Client: The target is an FCD domain-containing protein from Hyphomicrobiales. Its largely helical surface mixes greasy leucines and a tyrosine with histidines and charged glutamates. How can a nanobody cover the nonpolar parts while accommodating the polar groups beside them?

The target sequence is: MQLRHLREAERHVAEGERHIADQEERIAVMDRAGHETQLALELLATYQTALASHIAHRDLIIYEISRRS

The starting nanobody is: EVQLQESGGGLVQAGGSLRLSCAASGSISNFLFIGWYRQAPGKQREVVAVILGDGKLKYVDSVKGRFTISRDNAKNTVYLQMNSLKPEDTAVYYCNVEFMEFPFSGEWGKGTLVTVSS

Folding the sequences together gives this model.
């Protein structure tokens, strides 16, 4: 139950990290091609904020598990 | 879970206008942003315009003043009004939603082709 929630939260964090890495690579390709990157960079910042929320959720689950052990 | 379907593309002369529609299968809420993207032949899909979660509208410089993104929540539909079209705007246009929660991105649809002739 709590361990299943922790595994799910960890999966969401890892997926968020991959999503950010994919966006960073897209921006790098756009920059090398001379394309405008300003909006893509703003969206990257939005993804980073969302990831921080998922990390906080995982950390809360870890805290709850440790409190009960 | 929310499915998106693009429509409204077609062939138009340079200087013309088109309005693209993105019909959602349900209510769109709790999103980071809703966006229109385009992919020209041989190029990567790139963002064109977004509605942020706080309601702010953002555009790439190449379309500012010509394109307007908007949303009709009652119809679960997002629009891209495209004015003063140029041959450089020729692409397949897609919409998508970036969510706060998993899954972070919706699934891409088939898009709608916009062809601007000179």
């Amino acid at each position: 139950m709590q361990l299943r929630h922790l595994r799910e939260a960890e999966r969401h964090v890892a997926e968020g990290e991959r999503h950010i890495a994919d966006q960073e690579e897209r921006i790098a390709v756009m920059d090398r091609a001379g394309h405008e990157t300003q909006l893509a960079l703003e969206l990257l910042a939005t993804y980073q904020t969302a990831l921080a929320s998922h990390i906080a959720h995982r950390d809360l689950i870890i805290y709850e598990i440790s409190r009960r052990s | 879970e929310v499915q998106l379907q693009e429509s409204g593309g077609g062939l138009v002369q340079a200087g013309g206008s088109l309005r693209l529609s993105c019909a959602a299968s349900g209510s769109i809420s709790n999103f980071l942003f809703i966006g229109w993207y385009r992919q020209a032949p041989g190029k990567q899909r790139e963002v064109v315009a977004v509605i942020l979660g706080d309601g702010k509208l953002k555009y790439v410089d190449s379309v500012k003043g010509r394109f307007t993104i908007s949303r009709d929540n009652a119809k679960n539909t997002v629009y891209l009004q495209m004015n003063s079209l140029k041959p450089e705007d020729t692409a397949v246009y897609y919409c998508n939603v970036e969510f706060m929660e998993f899954p972070f991105s919706g699934e891409w649809g088939k898009g709608t082709l916009v062809t601007v002739s000179s």

Consultant: Every structure and outcome here is computed, as none of these binders has been made or tested. Numbering is sequential along each chain, with no antibody scheme. In the starting model, binder Leu32 and Phe33 in CDR1 lie against target Tyr47. CDR2 and the framework cover target Leu39 and Leu43, while CDR3 reaches target His12, His19 and His54.

Client: In the first round, are the binder substitutions Leu32→Ile, Leu52→Ile and Tyr59→Ile expected to increase affinity?

Consultant: No, a large decrease is expected, so the starting design stays. Binder Leu32 rests on target Thr46, Tyr47 and Ala50, while the other two residues only graze the surface. The variant cannot be placed reliably. Isoleucine branches close to the backbone and may fit poorly, but no single substitution can be blamed.

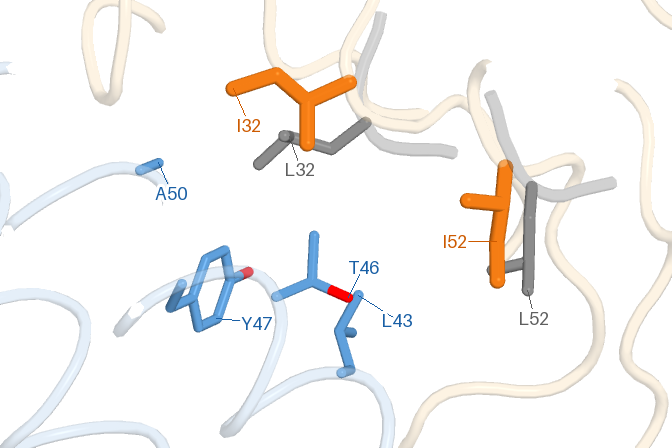
Leu32→Ile and Leu52→Ile, with old side chains gray, new ones orange, and target Leu43, Thr46, Tyr47 and Ala50 blue. Here and below, any dashes link polar atoms that lie close in one sampled model; the description keeps to bonds found in a majority of the models.

Client: How would you characterise the impact of Glu98→Ala on the bound state?

Consultant: The bound state is predicted to be stabilised, making this the best design so far. Binder Glu98 in CDR3 hydrogen-bonds to target His19 and Tyr47. Alanine gives up both bonds but still touches that tyrosine, and binder Phe33 gains contact with target Thr46. Those bonds probably fail to repay the cost of stripping water from a charged carboxylate.

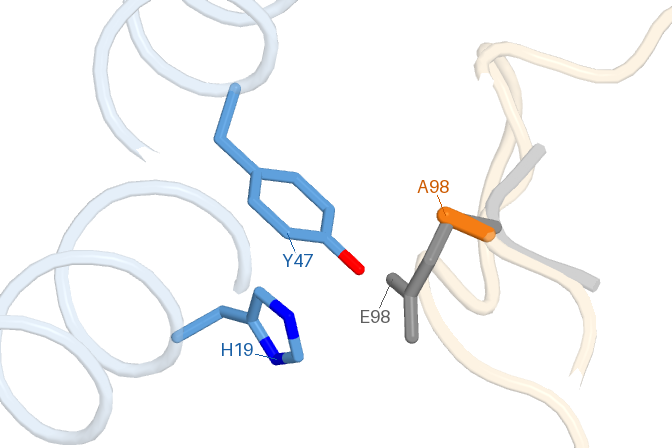
Glu98→Ala beside target His19 and Tyr47.

Client: True or false: Phe33→Ser strengthens binding.

Consultant: False; predicted binding gets weaker, and phenylalanine stays. Its ring lies against target Leu43, Thr46 and Tyr47, whereas serine only brushes the leucine and tyrosine. Serine seems too short to offer anything in place of the lost packing.

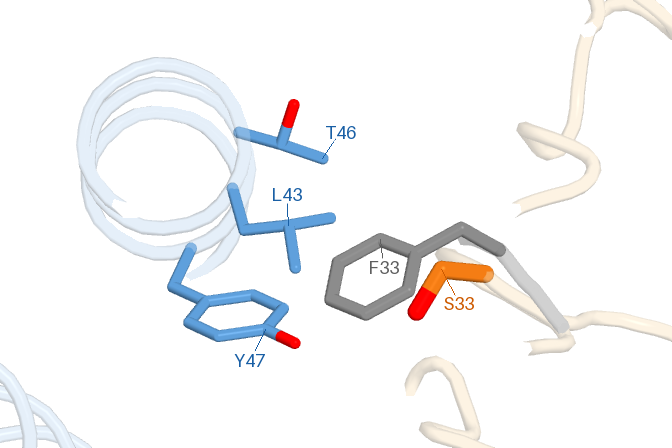
Phe33→Ser with target Leu43, Thr46 and Tyr47.

Client: Will Leu32→Tyr with Phe104→His let the binder engage the target more strongly?

Consultant: No, much less strongly in the prediction, so neither is kept. Binder Leu32 covers target Thr46, Tyr47 and Ala50, and binder Phe104 in CDR3 spans target Glu15, Gly16, His19 and His54. With more polar groups at both positions, no dependable pose emerges, and their effects cannot be separated.

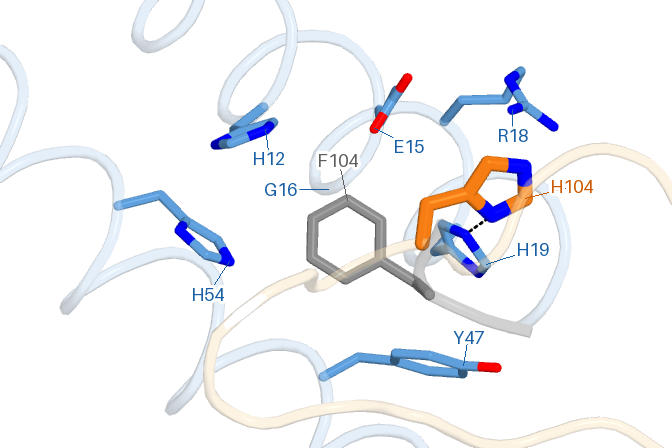
Phe104→His among target residues including Glu15, Gly16, His19 and His54.

Client: Consider Ser105→Phe. Does it raise, lower or preserve binding?

Consultant: It roughly preserves predicted binding and is not adopted. This CDR3 serine hardly reaches target His19 and Tyr47, while phenylalanine settles against both. However, binder Phe33 and Ala98 lose their contacts with that tyrosine, suggesting that the ring merely trades one set of contacts for another.

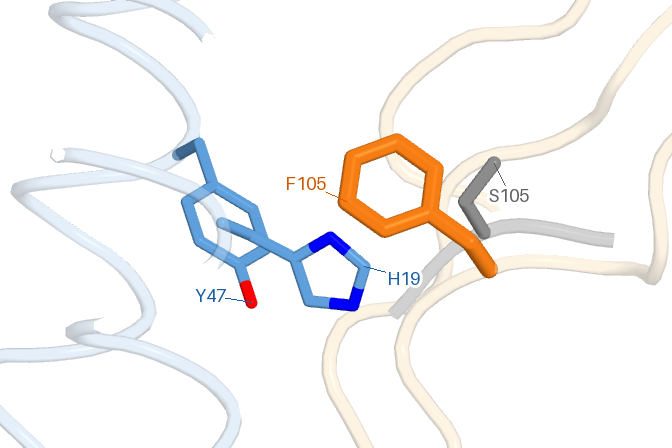
Ser105→Phe next to target His19 and Tyr47.

Client: Is the variant with Lys58→Leu, Ala98→Glu and Met100→Asp an improvement or a regression over the best design so far?

Consultant: A large predicted regression, and it is dropped. Binder Lys58 in CDR2 forms a salt bridge with target Glu42, while binder Met100 touches target Ala50 and bonds through its backbone to target His54. The variant has no trustworthy pose. Removing one positive charge and adding two negative ones may suit this glutamate-bearing surface poorly.

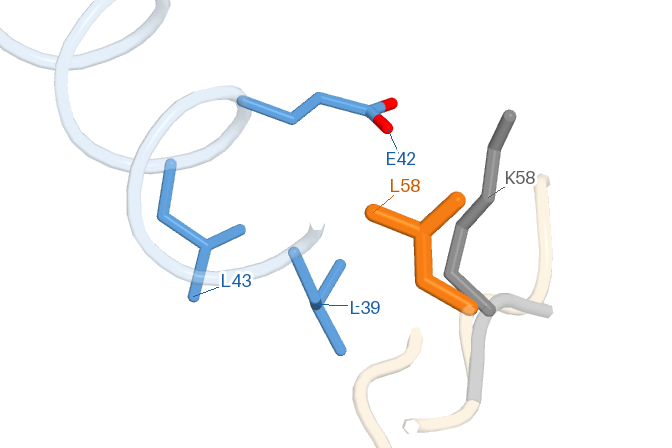
Lys58→Leu, overlaid on the earlier pose, with target Leu39, Glu42 and Leu43.

Client: Are Lys58→Tyr and Tyr59→Met expected to increase affinity?

Consultant: No, a large decrease is expected, and both are set aside. Binder Lys58 lies along target Leu39 and pairs with target Glu42, whereas binder Tyr59 only skims that leucine. No convincing complex is found. The missing charge is a likely cause, though this round does not isolate it.

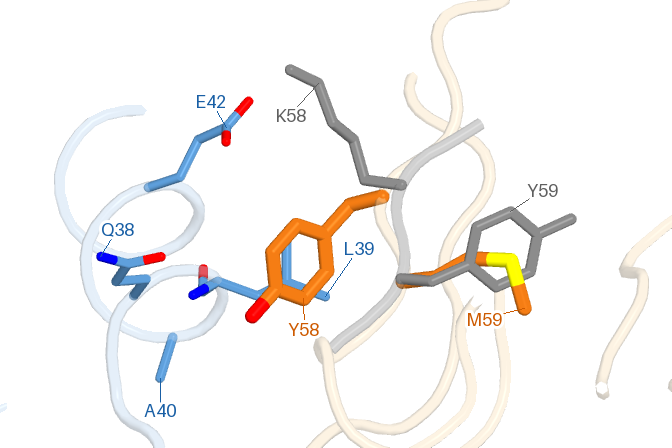
Lys58→Tyr and Tyr59→Met, overlaid on the earlier pose, near target Gln38, Leu39, Ala40 and Glu42.

Client: How does Leu32→Tyr alone affect the bound state?

Consultant: The modelled bound state is greatly destabilised, so leucine stays. Tyrosine still meets target Thr46 and Ala50 but loses target Tyr47. Binder Phe104 gains target Leu51, yet the binder also loses its backbone bond from Met100 to target His54, and contacts with target His35 and Glu15. The larger ring may push the whole interface out of register.

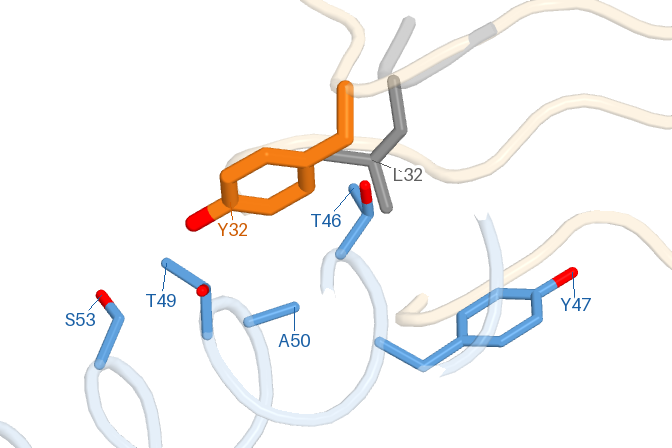
Leu32→Tyr near target Thr46, Tyr47, Thr49, Ala50 and Ser53.

Client: True or false: Lys58→Tyr alone strengthens binding.

Consultant: False; computed binding gets far weaker, and lysine stays. Even with binder Tyr59 intact, the variant has no reliable placement. Lysine offers a flexible hydrocarbon stem to target Leu39 and a positive tip to target Glu42, a combination that a neutral ring presumably cannot replace.

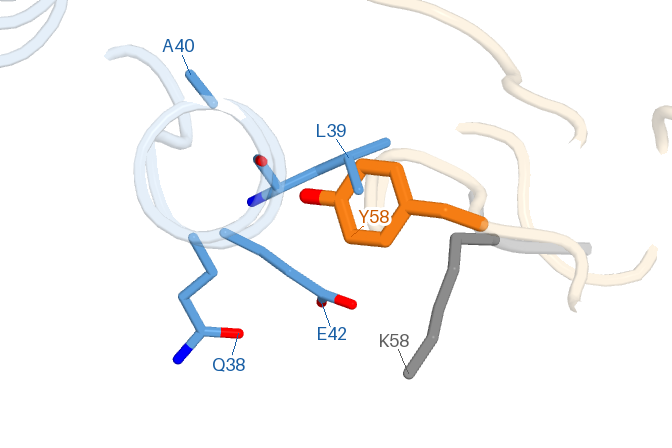
Lys58→Tyr, overlaid on the earlier pose, with target Gln38, Leu39, Ala40 and Glu42.

Client: Will Phe33→Leu with Phe99→Tyr let the binder engage more strongly?

Consultant: No, it is predicted to engage less strongly, so neither carries forward. Binder Leu33 keeps target Tyr47 but lets go of target Leu43 and Thr46. Binder Ala98 also loses target Tyr47, and binder Phe104 loses target His54. Position 99 in CDR3 makes no lasting contact either way, though it could matter through loop shape.

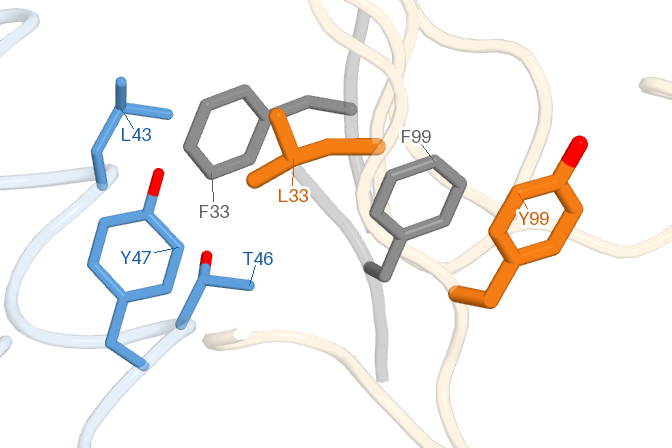
Phe33→Leu and Phe99→Tyr with target Leu43, Thr46 and Tyr47.

Client: Consider Met100→Asp with Phe104→Leu. Do they raise, lower or preserve binding?

Consultant: They lower predicted binding and are discarded. Binder Asp100 keeps the backbone bond to target His54 but loses the packing on target Ala50. Binder Leu104 reaches target His19 and Tyr47, without the ring's contacts to target Glu15, Gly16 and His54. Binder Phe102 picks up the latter histidine, apparently too little compensation.

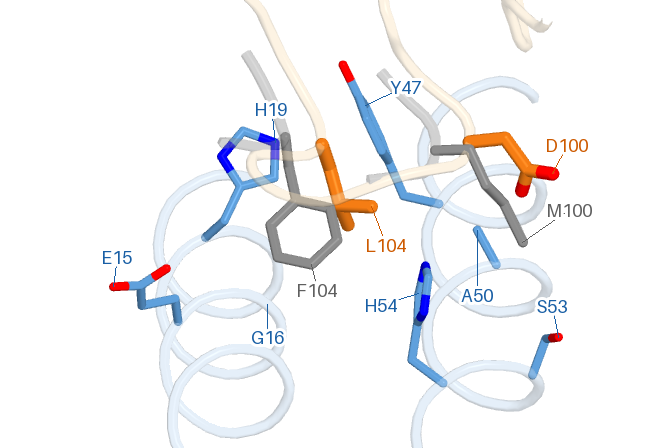
Phe104→Leu and Met100→Asp near target Glu15, His19, Tyr47, Ala50 and His54.

Client: In terms of binding, is combining Phe33→Asn, Lys58→Arg and Met100→Gln an improvement or a regression?

Consultant: A predicted improvement, and all three enter the best design so far. Binder Asn33 touches target Leu43 and hydrogen-bonds to target Tyr47; its amide reaches farther than serine's hydroxyl. Binder Arg58 preserves the salt bridge to target Glu42 and the contact with target Leu39.

Binder Gln100 has no persistent contact, but CDR3 resettles: its Glu101 backbone and Phe102 ring meet target His54, and its Pro103 meets target Tyr47, which binder Ala98 releases. The credit belongs to the combination.

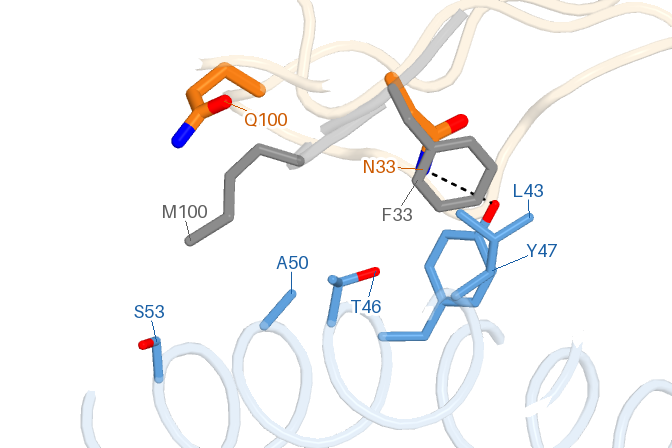
Phe33→Asn and Met100→Gln with target Leu43, Thr46, Tyr47, Ala50 and Ser53.

Client: Is Pro103→Ala expected to increase affinity?

Consultant: No, a large decrease is expected, so proline remains. It sits against target Tyr47 and Ala50, while alanine holds no contact. The backbone bond to target His54 shifts from binder Glu101 to Gln100, and binder Phe102 leaves target His12. Proline restricts backbone rotation, so it probably shapes the loop as well as supplying surface.

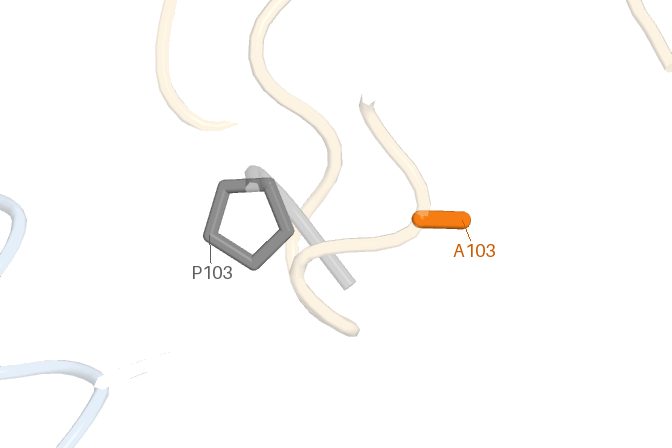
Pro103→Ala, with the old binder overlaid on the new pose and no target residue near enough to draw.

Client: How would you characterise the impact of Glu101→Gly, Pro103→Ala and Phe104→Leu?

Consultant: The computed bound state is strongly destabilised, and none is kept. Binder Phe104 by now touches target Glu15, Gly16, His19, Tyr47, Ala50, Leu51 and His54; leucine offers just a backbone bond to target His19. Binder Gly101 and Ala103 scarcely reach the surface. A more flexible loop with a smaller anchor plausibly explains the loss.

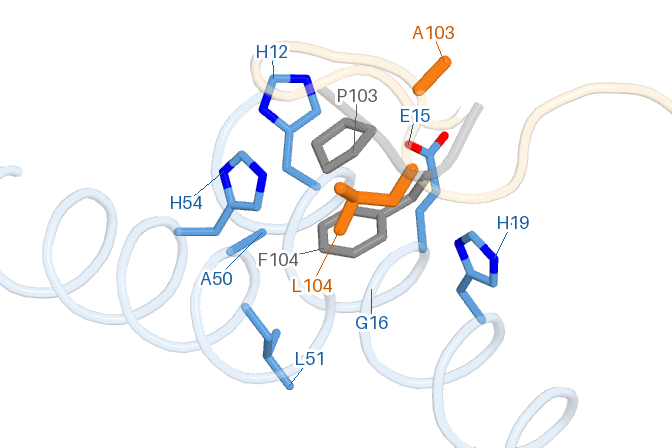
Phe104→Leu and Pro103→Ala near target Glu15, His19, Ala50, Leu51 and His54.

Client: True or false: Leu32→Asp, Asn33→Thr and Tyr59→Leu together strengthen binding.

Consultant: False; binding is predicted to be far weaker, and the set is dropped. Binder Leu32 covers target Thr46 and Tyr47, and binder Asn33 bonds to that tyrosine. A charge in leucine's place could be costly to bury, but the variant yields no credible pose against which to check that idea.

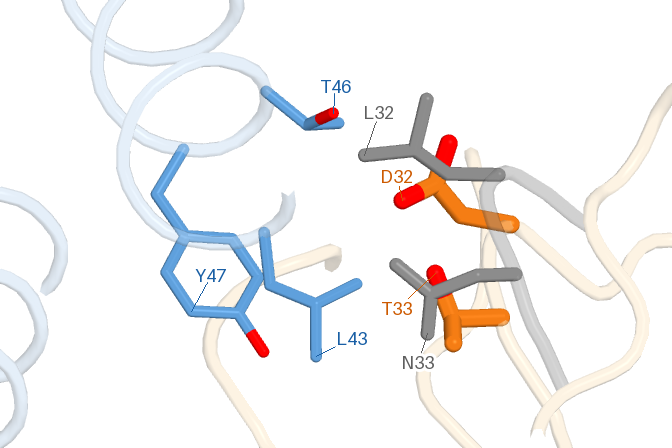
Asn33→Thr and Leu32→Asp beside target Leu43, Thr46 and Tyr47.

Client: Will Asn33→Thr, Arg58→Tyr and Phe104→Leu let the binder engage more strongly?

Consultant: No, far less strongly in the model, so they are rejected. The binder adopts a different pose. Its Thr33 touches target Thr46, and its Tyr58 bonds to target Gln23 while covering target Leu39, Ala40 and Leu43. These contacts apparently cannot offset losing the salt bridge, the bond to target Tyr47 and all steady packing by binder position 104.

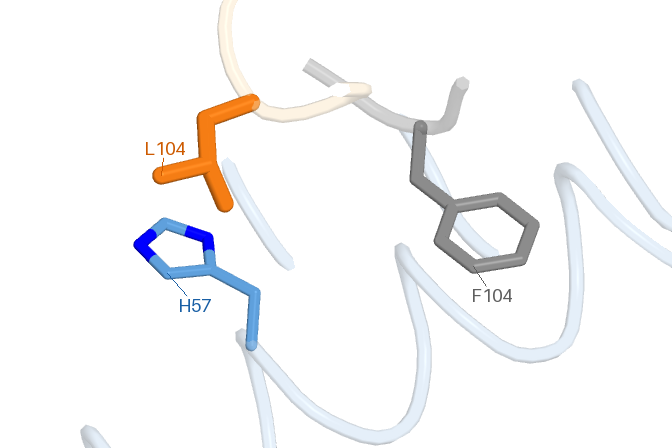
Phe104→Leu, with the old binder overlaid on the new pose, near target His57.

Client: Consider Tyr59→Asp. Does it raise, lower or preserve binding?

Consultant: Predicted binding is about the same, and tyrosine is retained. Either side chain only grazes target Leu39. Tolerance of such a different residue suggests that this CDR2 position contributes little to the interface.

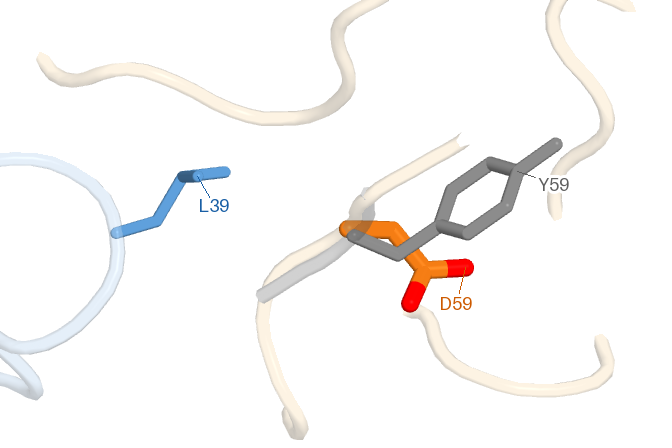
Tyr59→Asp beside target Leu39.

Client: Is Leu52→Phe with Phe102→Thr an improvement or a regression?

Consultant: An improvement is predicted, giving a new best design so far. Binder Leu52 in CDR2 hardly reaches target Leu43, but phenylalanine spreads across target Leu39, Glu42, Leu43 and Thr46. Binder Thr102 gives up the old ring's contacts with target His12, Glu15 and His54, and binder Glu101 loses its backbone bond.

Meanwhile, binder Tyr37 gains target Leu43, binder Ala98 regains target Tyr47, and binder Gln44 bonds to the backbone of target Arg26. Better coverage of the leucine patch is a plausible cause, although neither substitution appears alone.

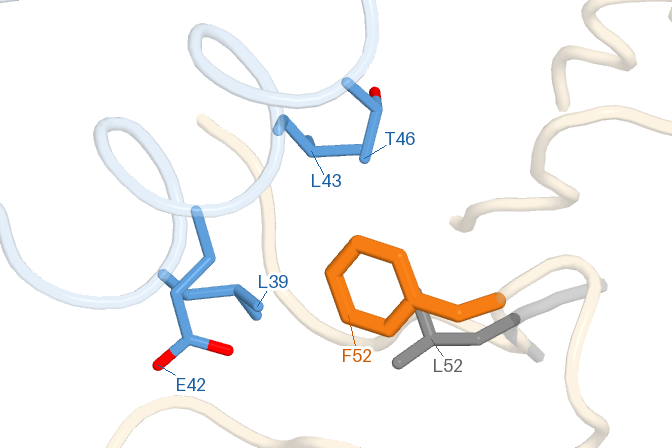
Leu52→Phe with target Leu39, Glu42, Leu43 and Thr46.

Client: On this background, is Pro103→Ala expected to increase affinity?

Consultant: No, a large decrease is expected, and proline stays. It now rests on target His54, a contact alanine loses. The hydrogen bonds from binder Asn33 and Gln44 also disappear, as does the contact of binder Ala98 with target Tyr47. Proline thus matters with different neighbours, which supports a role in holding the loop's shape.

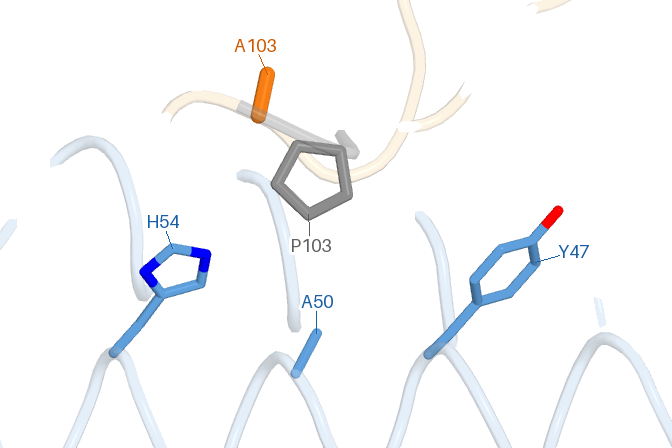
Pro103→Ala near target Tyr47, Ala50 and His54.

Client: Which design comes out best overall?

Consultant: The one carrying Phe33→Asn, Leu52→Phe, Lys58→Arg, Glu98→Ala, Met100→Gln and Phe102→Thr. Its predicted binding is far better than that of the starting design, and its interface is modelled with confidence.

Its sequence is: EVQLQESGGGLVQAGGSLRLSCAASGSISNFLNIGWYRQAPGKQREVVAVIFGDGKLRYVDSVKGRFTISRDNAKNTVYLQMNSLKPEDTAVYYCNVAFQETPFSGEWGKGTLVTVSS

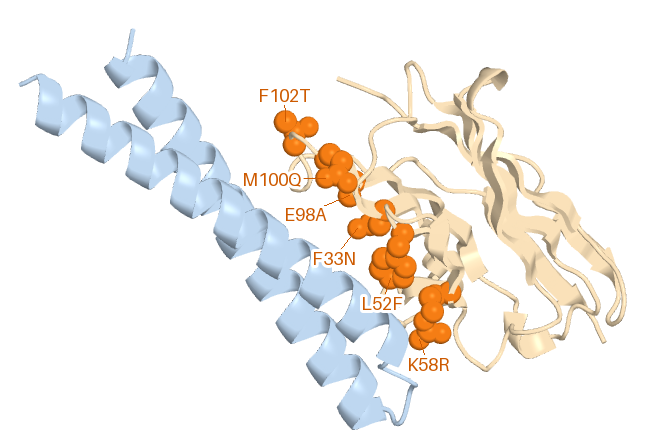
The whole final complex, with the target pale blue, the binder pale orange and side chains that differ from the start as orange spheres.

Client: What does this target want from a binder?

Consultant: The predictions favor broad nonpolar coverage of target Leu39 and Leu43, supplied by binder Val47, Val50 and Phe52, with help from Tyr37. Beside that patch, they favor a long, positive side chain at binder position 58 to pair with target Glu42. Around target Tyr47, the preferred binder has leucine at 32, a small uncharged alanine at 98, and a residue at 33 that either packs broadly or, like asparagine in the best combination, forms a hydrogen bond.

In CDR3, they favor Pro103, probably for loop shape, and Phe104, whose ring bridges the target's helical stretches around His19 and His54. The framework adds hydrogen bonds to target Arg26, His35 and Glu36.

They argue against tyrosine at binder positions 32 or 58, serine at 33, glutamate at 98 and alanine at 103. Every variant replacing binder Phe104 also fares worse, though always alongside other substitutions. Extra bulk appears useful only where it covers more of the target than it displaces, and a hydrogen bond may not be worth burying a charge for.